The target is an N-acetyltransferase from an unclassified Butyrivibrio, possibly a single domain of it.

Target sequence: MEADLEEKKENRIFLRRATMEDAEDLLRWRNDETTRANSFTKDVIDLDSHKKWLSKKLSQSDCHLFVMMDGDEKVGNIRVDVEGDVGEISYMIAPKKRGRGYGKKIIALVEKEMPAEVKTLIGLTLKDNKVSGRCFLANGYTASDAEDALCYSKGIN

Starting nanobody, numbered sequentially along the chain: EVQLVESGGGLVQPGRSLTLSCAASGFFSIFNPVGWYRQAPGKQRELVAAIRNGKTNYADSVKGRFTISRDNAKNSIYLQMNSLRPEDTALYYCAAIIGPRRPVYYWGQGTQVTVSS

Predicted starting complex, target first:
């Protein structure tokens, strides 16, 4: 019983590609007060603008957008925008799912999804976003000062 | 800490050539694009040349005269300036950018180029 539950829990956490059916959940997470406070862009986004943005991102070959699932529950999303051999991570954890280790897990999982030509992953955070910073550091990223941000970087290939 | 250090500026006569160099430290391999900007007295800073994903872009005023290059092995960016004109007189800045989503700029201190007879 206990071993079966632990095995089932480990097998439940995975990334899947986002679709337009995710639009409202992604928007709700993006417009959450805490998400906006930790973001470089503070604006509330309307649904029509978000759907146009999401449709464009899903069609781009240089953008990899995933939803992290825990069983049937959506617990966060992660996007990697690629230019050259560098991918830039942007991720969110669903507001009600914060503080449960999902941030560390979503970063670890996306590293395995990157095509071979992506040689480096980076994340840029506000300097006071300690929670996100700890998630990158826990995955072996190296921090550096980058003007008005912290840049976390890791070689993956 | 990332630092960009320009060199190679100076006083030259019109029609002559100069090569500017920009030595980078830190995370040079992740910079994309990289480029050169200039600021003449009383004017705004303007883009001169850039390399993004190996593709070059030039301001119209310098096309055919200036060539930008990048050497990742030497952590360096170069600007070859030929057929210099008095209007090329400016403080030249090396710039390096990270972040395809949110560009973050690193700037050098600048090197003066003065073209005068």
């Amino acid at each position: 019983m206990e071993a079966d539950l632990e095995e089932k829990k480990e097998n439940r956490i995975f990334l899947r590609r986002a679709t337009m059916e995710d639009a409202e959940d992604l928007l709700r997470w993006r417009n959450d007060e805490t998400t906006r406070a930790n973001s470089f862009t503070k604006d509330v986004i309307d649904l029509d603008s978000h759907k146009k943005w999401l449709s464009k991102k899903l069609s781009q070959s240089d953008c990899h957008l995933f939803v992290m699932m825990d069983g049937d529950e959506k617990v966060g999303n992660i996007r990697v925008d690629v230019e050259g051999d560098v991918g830039e991570i942007s991720y969110m954890i669903a507001p009600k799912k914060r503080g449960r280790g999902y941030g560390k897990k979503i970063i670890a999982l996306v590293e395995k999804e990157m095509p071979a030509e992506v040689k480096t992953l980076i994340g840029l955070t506000l300097k006071d976003n300690k929670v996100s910073g700890r998630c990158f550091l826990a995955n072996g990223y190296t921090a550096s000062d980058a003007e008005d941000a912290l840049c976390y970087s890791k070689g993956i290939n | 800490e990332v630092q960009l250090v320009e060199s190679g500026g100076g006083l030259v006569q019109p029609g002559r050539s100069l090569t500017l160099s920009c030595a980078a430290s830190g995370f040079f391999s992740i910079f994309n694009p990289v480029g050169w900007y200039r600021q003449a007295p009383g004017k705004q800073r303007e883009l001169v040349a850039a390399i993004r994903n190996g593709k070059t872009n030039y301001a119209d005023s310098v096309k055919g005269r200036f060539t930008i290059s990048r050497d990742n092995a030497k952590n360096s960016i170069y600007l070859q300036m030929n057929s210099l004109r008095p209007e090329d007189t400016a403080l030249y800045y090396c710039a390096a950018i990270i972040g395809p989503r949110r560009p973050v700029y690193y700037w050098g201190q600048g090197t003066q180029v003065t073209v005068s007879s």

However plausible, all structures and binding effects here are computed, not measured.

Step 1 swaps the binder's isoleucine 98 to valine in CDR3, where Ile98 rests against the target's Cys151. With this swap, predicted binding gets better, and the variant becomes the parent. Val98 only grazes the target's Ile122, Leu124 and Cys151. Binder Phe27 gains contact with target Ala143, while binder Val104 loses target Ala146. A smaller side chain may let the loops settle differently against the target's strands.

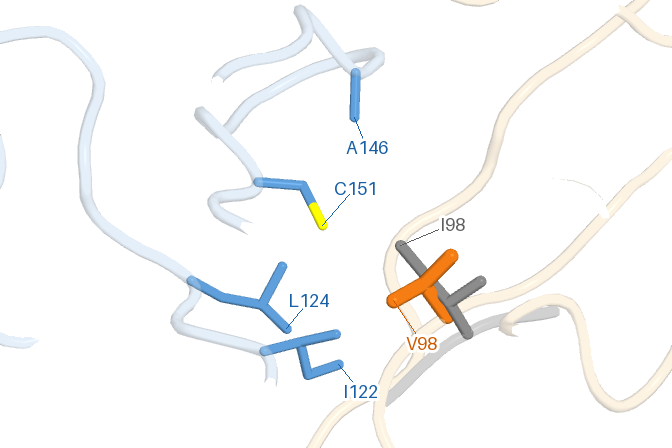
Isoleucine 98 to valine near target Ile122, Leu124 and Cys151, with the old side chain gray, the new one orange and target residues blue. In every panel, a dashed line is a polar contact in that particular model; a bond that most other predictions lack is treated as absent in the text.

Step 2 swaps asparagine 53 to arginine in CDR2 and tyrosine 105 to histidine in CDR3. Asn53 touches and hydrogen-bonds to target Glu83, and Tyr105 pairs backbone to backbone with target Glu147. Predicted effect on the binder's hold: far looser. The parent stays. The variant cannot be placed reliably, so its contacts are unknown. Arginine might be too long for a site that suits asparagine, but either swap could be responsible.

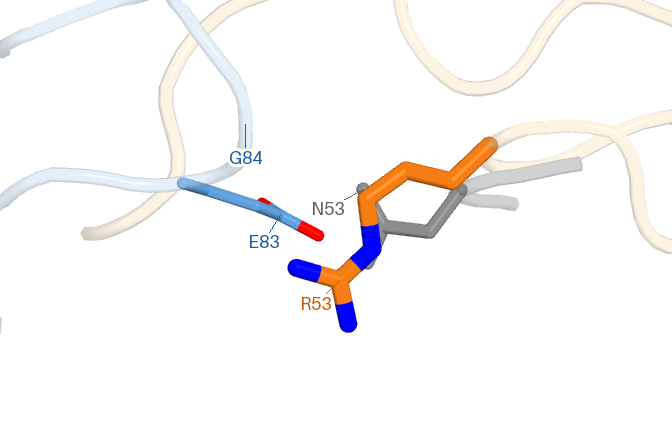
Asparagine 53 to arginine beside target Glu83 and Gly84.

Step 3 swaps phenylalanine 27 to serine in CDR1 and valine 104 to tyrosine in CDR3. Phe27 lies across the target's Thr142, Ala143, Ser144 and Ser153, and Val104 against its Leu124 and Ala149. This variant is expected to bind far more weakly than the parent and is dropped. No dependable complex emerges. Removing one ring may cost contact area, and adding another may crowd a small hydrophobic site.

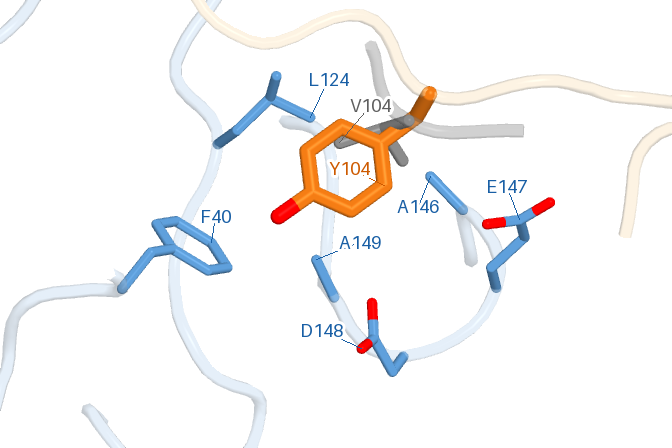
Valine 104 to tyrosine among target Phe40, Leu124, Ala146 and Ala149.

Step 4 swaps asparagine 32 to tyrosine in CDR1 and tyrosine 105 to alanine. Asn32 just brushes target Glu83, while Tyr105 makes its backbone hydrogen bond to target Glu147. The sequence containing both is modelled as binding far more loosely and is set aside. Its position on the target is uncertain. Alanine can still form backbone bonds, so the cause may be altered loop shape, new bulk at position 32, or both.

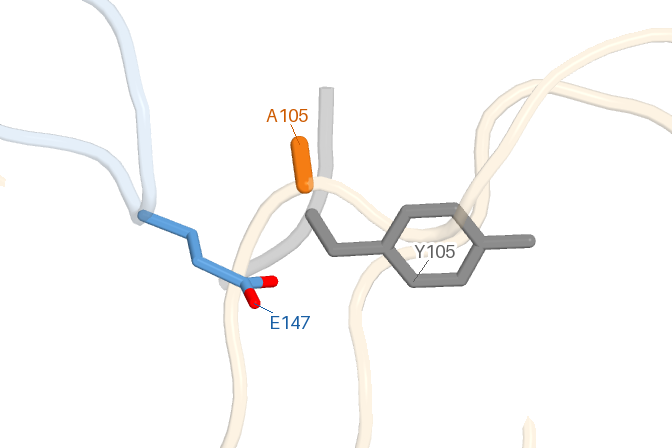
Tyrosine 105 to alanine by target Glu147, overlaid on the parent's pose.

Step 5 swaps glycine 99 to tyrosine and arginine 102 to tryptophan, both in CDR3. Gly99 lightly meets the target's Glu88, Ile122 and Leu124, and Arg102 leans on its Phe40. When it comes to this pair, computed binding gets much worse, and the parent stands. There is no trustworthy placement to inspect. The loop may lack room for two large rings, or need the backbone freedom of glycine.

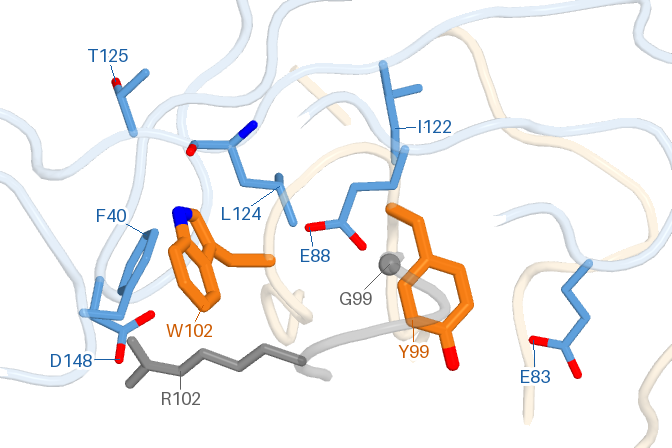
Glycine 99 to tyrosine and arginine 102 to tryptophan, overlaid on the parent's pose near target Phe40, Glu88, Ile122 and Leu124.

Step 6 swaps arginine 101 to glutamine in CDR3. Arg101 forms salt bridges with the target's Asp81 and Glu88 and a backbone hydrogen bond to Glu88, though it also sits near the target's positively charged Arg79. Expected effect on the hold: much looser, so arginine stays. The variant finds no convincing fit. Glutamine is shorter and neutral, which suggests that reaching the acidic patch with a positive charge outweighs any repulsion nearby.

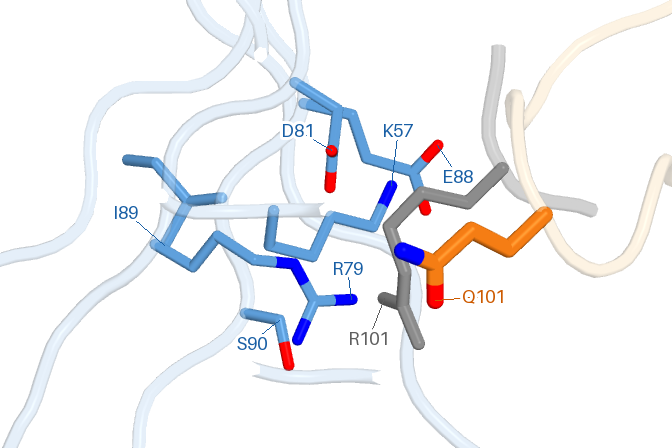
Arginine 101 to glutamine, overlaid on the parent's pose with target Arg79, Asp81, Glu88 and Ser90.

Step 7 swaps tyrosine 106 to proline at the end of CDR3. Tyr106 hydrogen-bonds to the target's Ser144 and lies against its Asp145 and Ala146. The proline variant is predicted to show far weaker binding than the parent and is discarded. Its binding geometry is unresolved. Proline lacks the aromatic ring and hydroxyl, and may also distort the backbone beside the pairing with target Glu147.

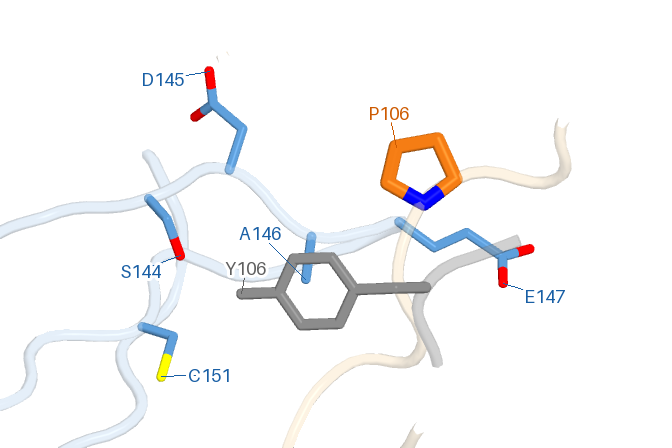
Tyrosine 106 to proline, overlaid on the parent's pose along target Ser144, Asp145, Ala146 and Glu147.

Step 8 combines asparagine 53 to arginine with glycine 99 to tyrosine. Asn53 bonds to the target's Glu83, and Gly99 skims its Glu88, Ile122 and Leu124. In the prediction, this sequence binds far more loosely, leaving the parent in place. No reliable contacts can be read. Each swap has now fared badly with two different partners, which makes both suspect without isolating either.

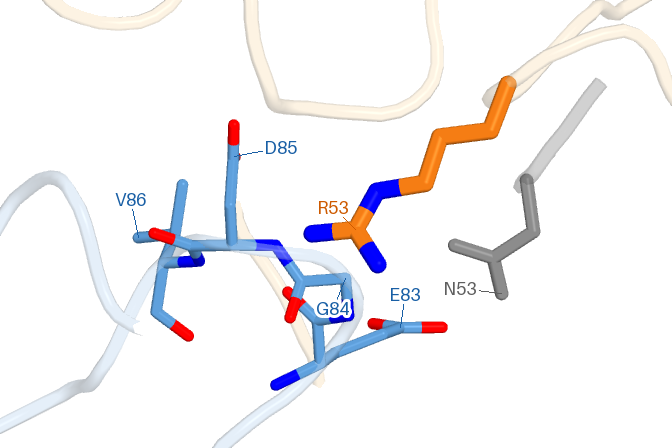
Asparagine 53 to arginine, overlaid on the parent's pose near target Glu83, Gly84, Asp85 and Val86.

Step 9 pairs arginine 101 to glutamine with arginine 102 to histidine. The first arginine bridges to target Asp81 and Glu88, and the second touches target Phe40. Here modelled binding gets far worse, and neither swap is kept. The complex is poorly defined. Gln101 alone has a similar effect in step 6, so little can be learned about His102.

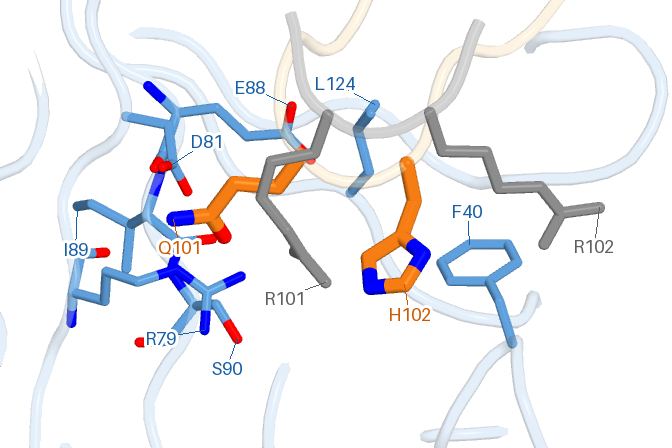
Arginine 101 to glutamine and arginine 102 to histidine, overlaid on the parent's pose with target Phe40, Asp81 and Glu88.

Step 10 swaps phenylalanine 27 to leucine and arginine 102 to isoleucine. Phe27 covers the target's Thr142 to Ser144 and Ser153, and Arg102 meets its Phe40. Predicted effect on the hold: about the same, so the parent is retained. Leu27 makes no lasting contact, while Ile102 nestles against target Phe40 and Leu124 and makes a backbone hydrogen bond to target Glu88. Binder Phe28 picks up target Ile122, Cys151 and Ser153 as binder Ile30 leaves target Val86, Thr120 and Ile122. Gains and losses may cancel, and a charge at position 102 seems dispensable in this setting.

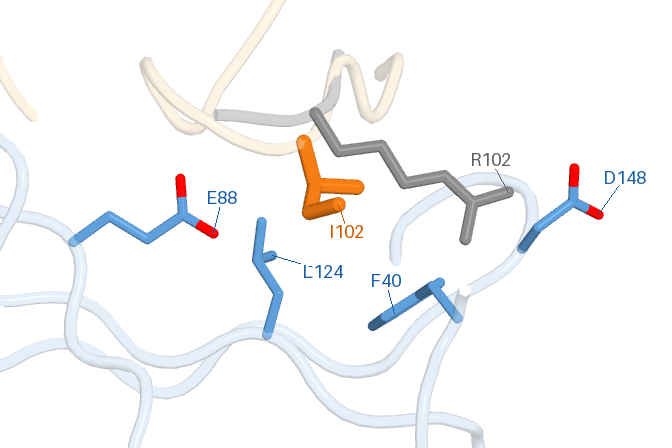
Arginine 102 to isoleucine with target Phe40, Glu88 and Leu124.

Step 11 swaps valine 98 to leucine. Val98 is in faint contact with target Ile122, Leu124 and Cys151. The leucine variant is expected to bind much more weakly than the parent, and valine stays. No clear docking arrangement appears. Valine and isoleucine both branch next to the backbone, whereas leucine branches farther out, so shape probably matters more here than hydrophobicity alone.

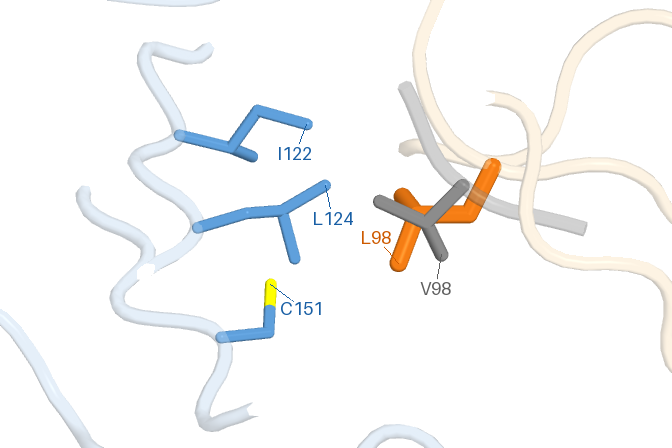
Valine 98 to leucine facing target Ile122, Leu124 and Cys151.

Step 12 swaps arginine 52 to lysine in CDR2 and valine 104 to asparagine. Arg52 forms a salt bridge with the target's Glu83, and Val104 sits on its Leu124 and Ala149. The sequence carrying both is computed to bind far more loosely and is dropped. It has no well-supported orientation. A polar amide may suit the hydrophobic patch poorly, though this step cannot separate the swaps.

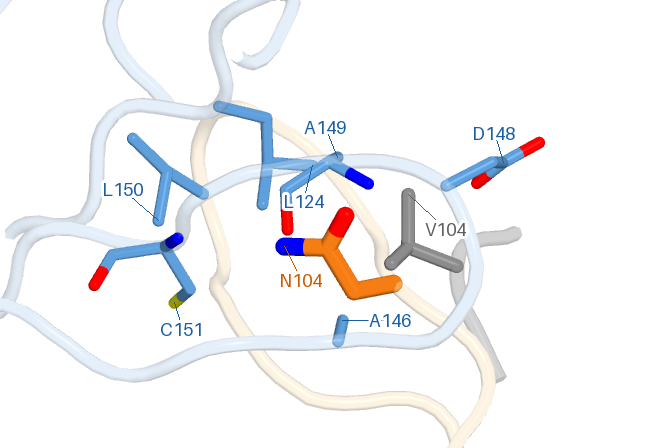
Valine 104 to asparagine, overlaid on the parent's pose near target Leu124, Ala146, Ala149 and Cys151.

Step 13 swaps arginine 52 to lysine alone, at the same salt bridge with target Glu83. Now predicted binding stays about where it was, and the parent is unchanged. Lys52 hardly reaches Glu83, and binder Phe27 slips off target Ala143 and Ser144. The bridge appears dispensable, which points to Asn104 as the likelier problem in step 12.

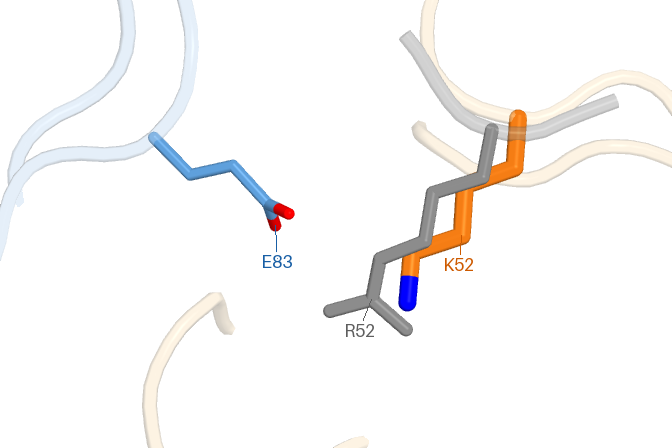
Arginine 52 to lysine opposite target Glu83.

Step 14 swaps asparagine 32 to lysine, where Asn32 makes only glancing contact with target Glu83. Computed effect on the hold: neither clearly tighter nor looser. Asparagine stays. Lys32 lies along the target's Glu83 and Val86 and forms a salt bridge with its Asp85, but binder Phe27 loses target Thr142, Ala143 and Ser144. One end of CDR1 may gain what the other gives up.

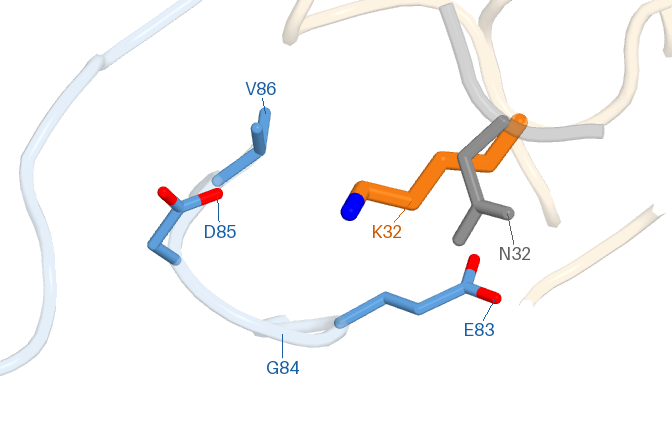
Asparagine 32 to lysine near target Glu83, Asp85 and Val86.

Step 15 swaps tyrosine 105 to asparagine, at the backbone pairing with target Glu147. This variant is predicted to show far weaker binding than the parent and is not kept. It cannot be positioned with confidence. A backbone contact does not explain such dependence on the side chain. The tyrosine may support the loop's shape, which would also fit the histidine and alanine variants.

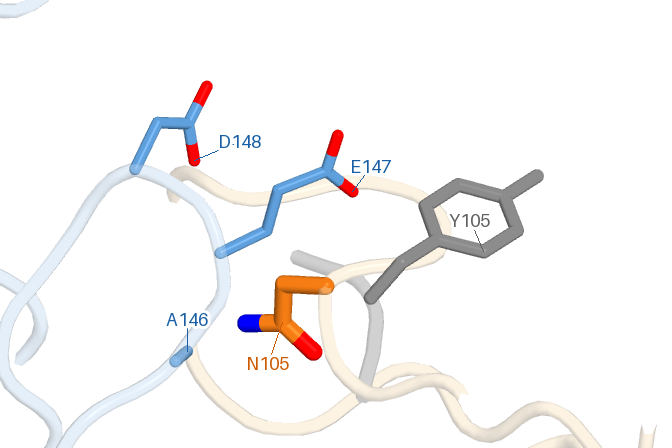
Tyrosine 105 to asparagine, overlaid on the parent's pose beside target Ala146, Glu147 and Asp148.

Step 16 swaps threonine 56 to alanine in CDR2 and proline 100 to leucine in CDR3. Thr56 has no consistent target contact, while Pro100 touches target Glu83 and Glu88. The sequence containing both is predicted to bind more tightly and becomes the parent. Ala56 remains off the interface. Leu100 spreads over the target's Asp81, Val82, Glu83 and Glu88, adding a backbone hydrogen bond to Glu88. Binder Asn32 gains a hydrogen bond to target Glu83, while binder Phe27 loses target Ala143 and Ser144, and binder Ile30 loses target Val86. Replacing proline frees a backbone NH, a plausible source of the gain, although neither swap is tested alone.

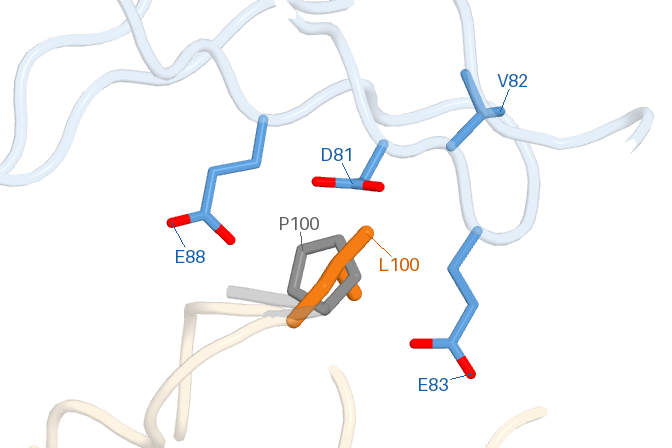
Proline 100 to leucine against target Asp81, Val82, Glu83 and Glu88.

Step 17 swaps leucine 100 to aspartate. Leu100 covers the target's Asp81 to Glu83 and bonds through its backbone to target Glu88. With aspartate, modelled binding gets much worse, and the parent stands. No credible bound structure results. The likely reason is repulsion from the surrounding target carboxylates, along with lost nonpolar packing.

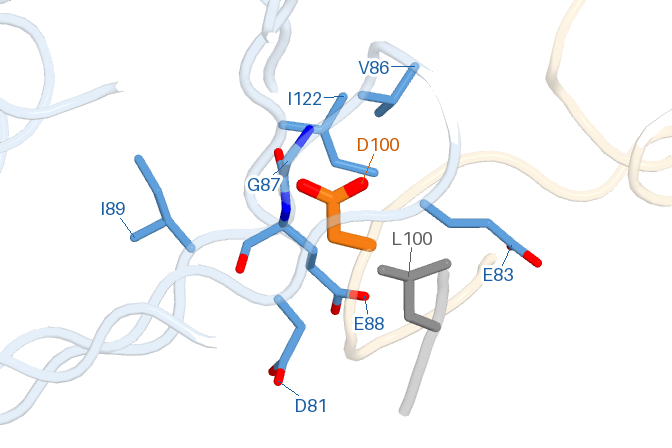
Leucine 100 to aspartate, overlaid on the parent's pose among target Asp81, Glu83 and Glu88.

Step 18 swaps proline 33 to glutamate in CDR1 and leucine 100 to isoleucine. Pro33 has no stable partner on the target, and Leu100 rests on target Asp81 to Glu83 and Glu88. Predicted effect on the hold: tighter, and both swaps are carried forward. Glu33 also lacks a steady target contact. Ile100 keeps the packing against target Asp81 to Glu83 and the backbone bond to target Glu88, but no longer presses on that residue. Binder Arg101 gains packing against target Arg79 and Glu88. Isoleucine may seat its neighbour better, or losing proline may relax CDR1. The contacts do not decide between these.

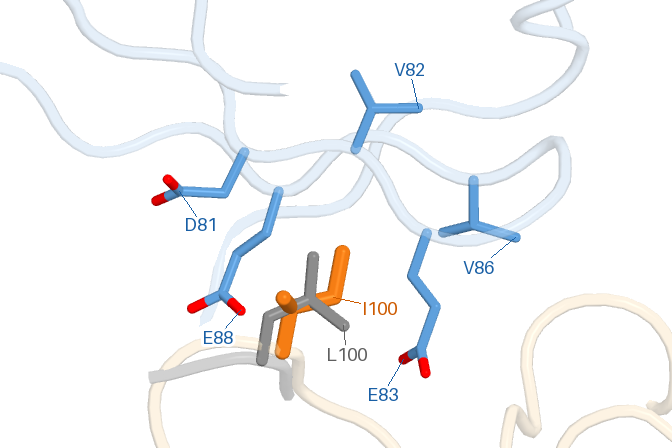
Leucine 100 to isoleucine with target Asp81, Val82, Glu83 and Glu88.

The best design overall comes from step 18: EVQLVESGGGLVQPGRSLTLSCAASGFFSIFNEVGWYRQAPGKQRELVAAIRNGKANYADSVKGRFTISRDNAKNSIYLQMNSLRPEDTALYYCAAIVGIRRPVYYWGQGTQVTVSS

Relative to the start, it carries proline 33 to glutamate, threonine 56 to alanine, isoleucine 98 to valine and proline 100 to isoleucine. It is predicted to bind far better than the starting nanobody, with moderate confidence in the modelled interface.

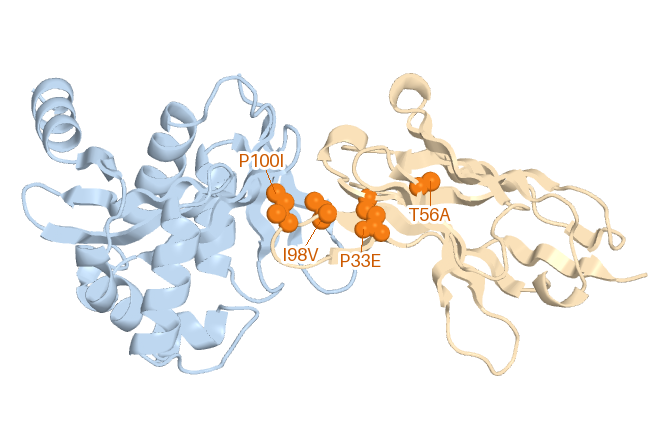
The whole final complex, with the target pale blue, the binder pale orange and side chains that differ from the start as orange spheres.

The predictions favor a binder whose CDR3 spans both the acidic and hydrophobic parts of this target's strands. Near target Asp81, Glu83 and Glu88, they favor arginine at binder position 101 and a branched nonpolar residue with a free backbone NH at 100. Near target Leu124, Ala149 and Cys151, compact valines suit binder positions 98 and 104. Binder Tyr105 and Tyr106 are best retained along target Ser144 to Glu147, and the amides of binder Asn32 and Asn53 supply hydrogen bonds to target Glu83. There is some freedom in the binder: lysine is tolerated at 32 or 52, as is Leu27 together with Ile102.

The predictions disfavor leucine at binder position 98, a negative charge at 100, glutamine at 101, asparagine at 105 and proline at 106. Arginine at 53, tyrosine at 99 and bulky or polar residues at 104 also look best avoided, though that evidence comes only from paired swaps.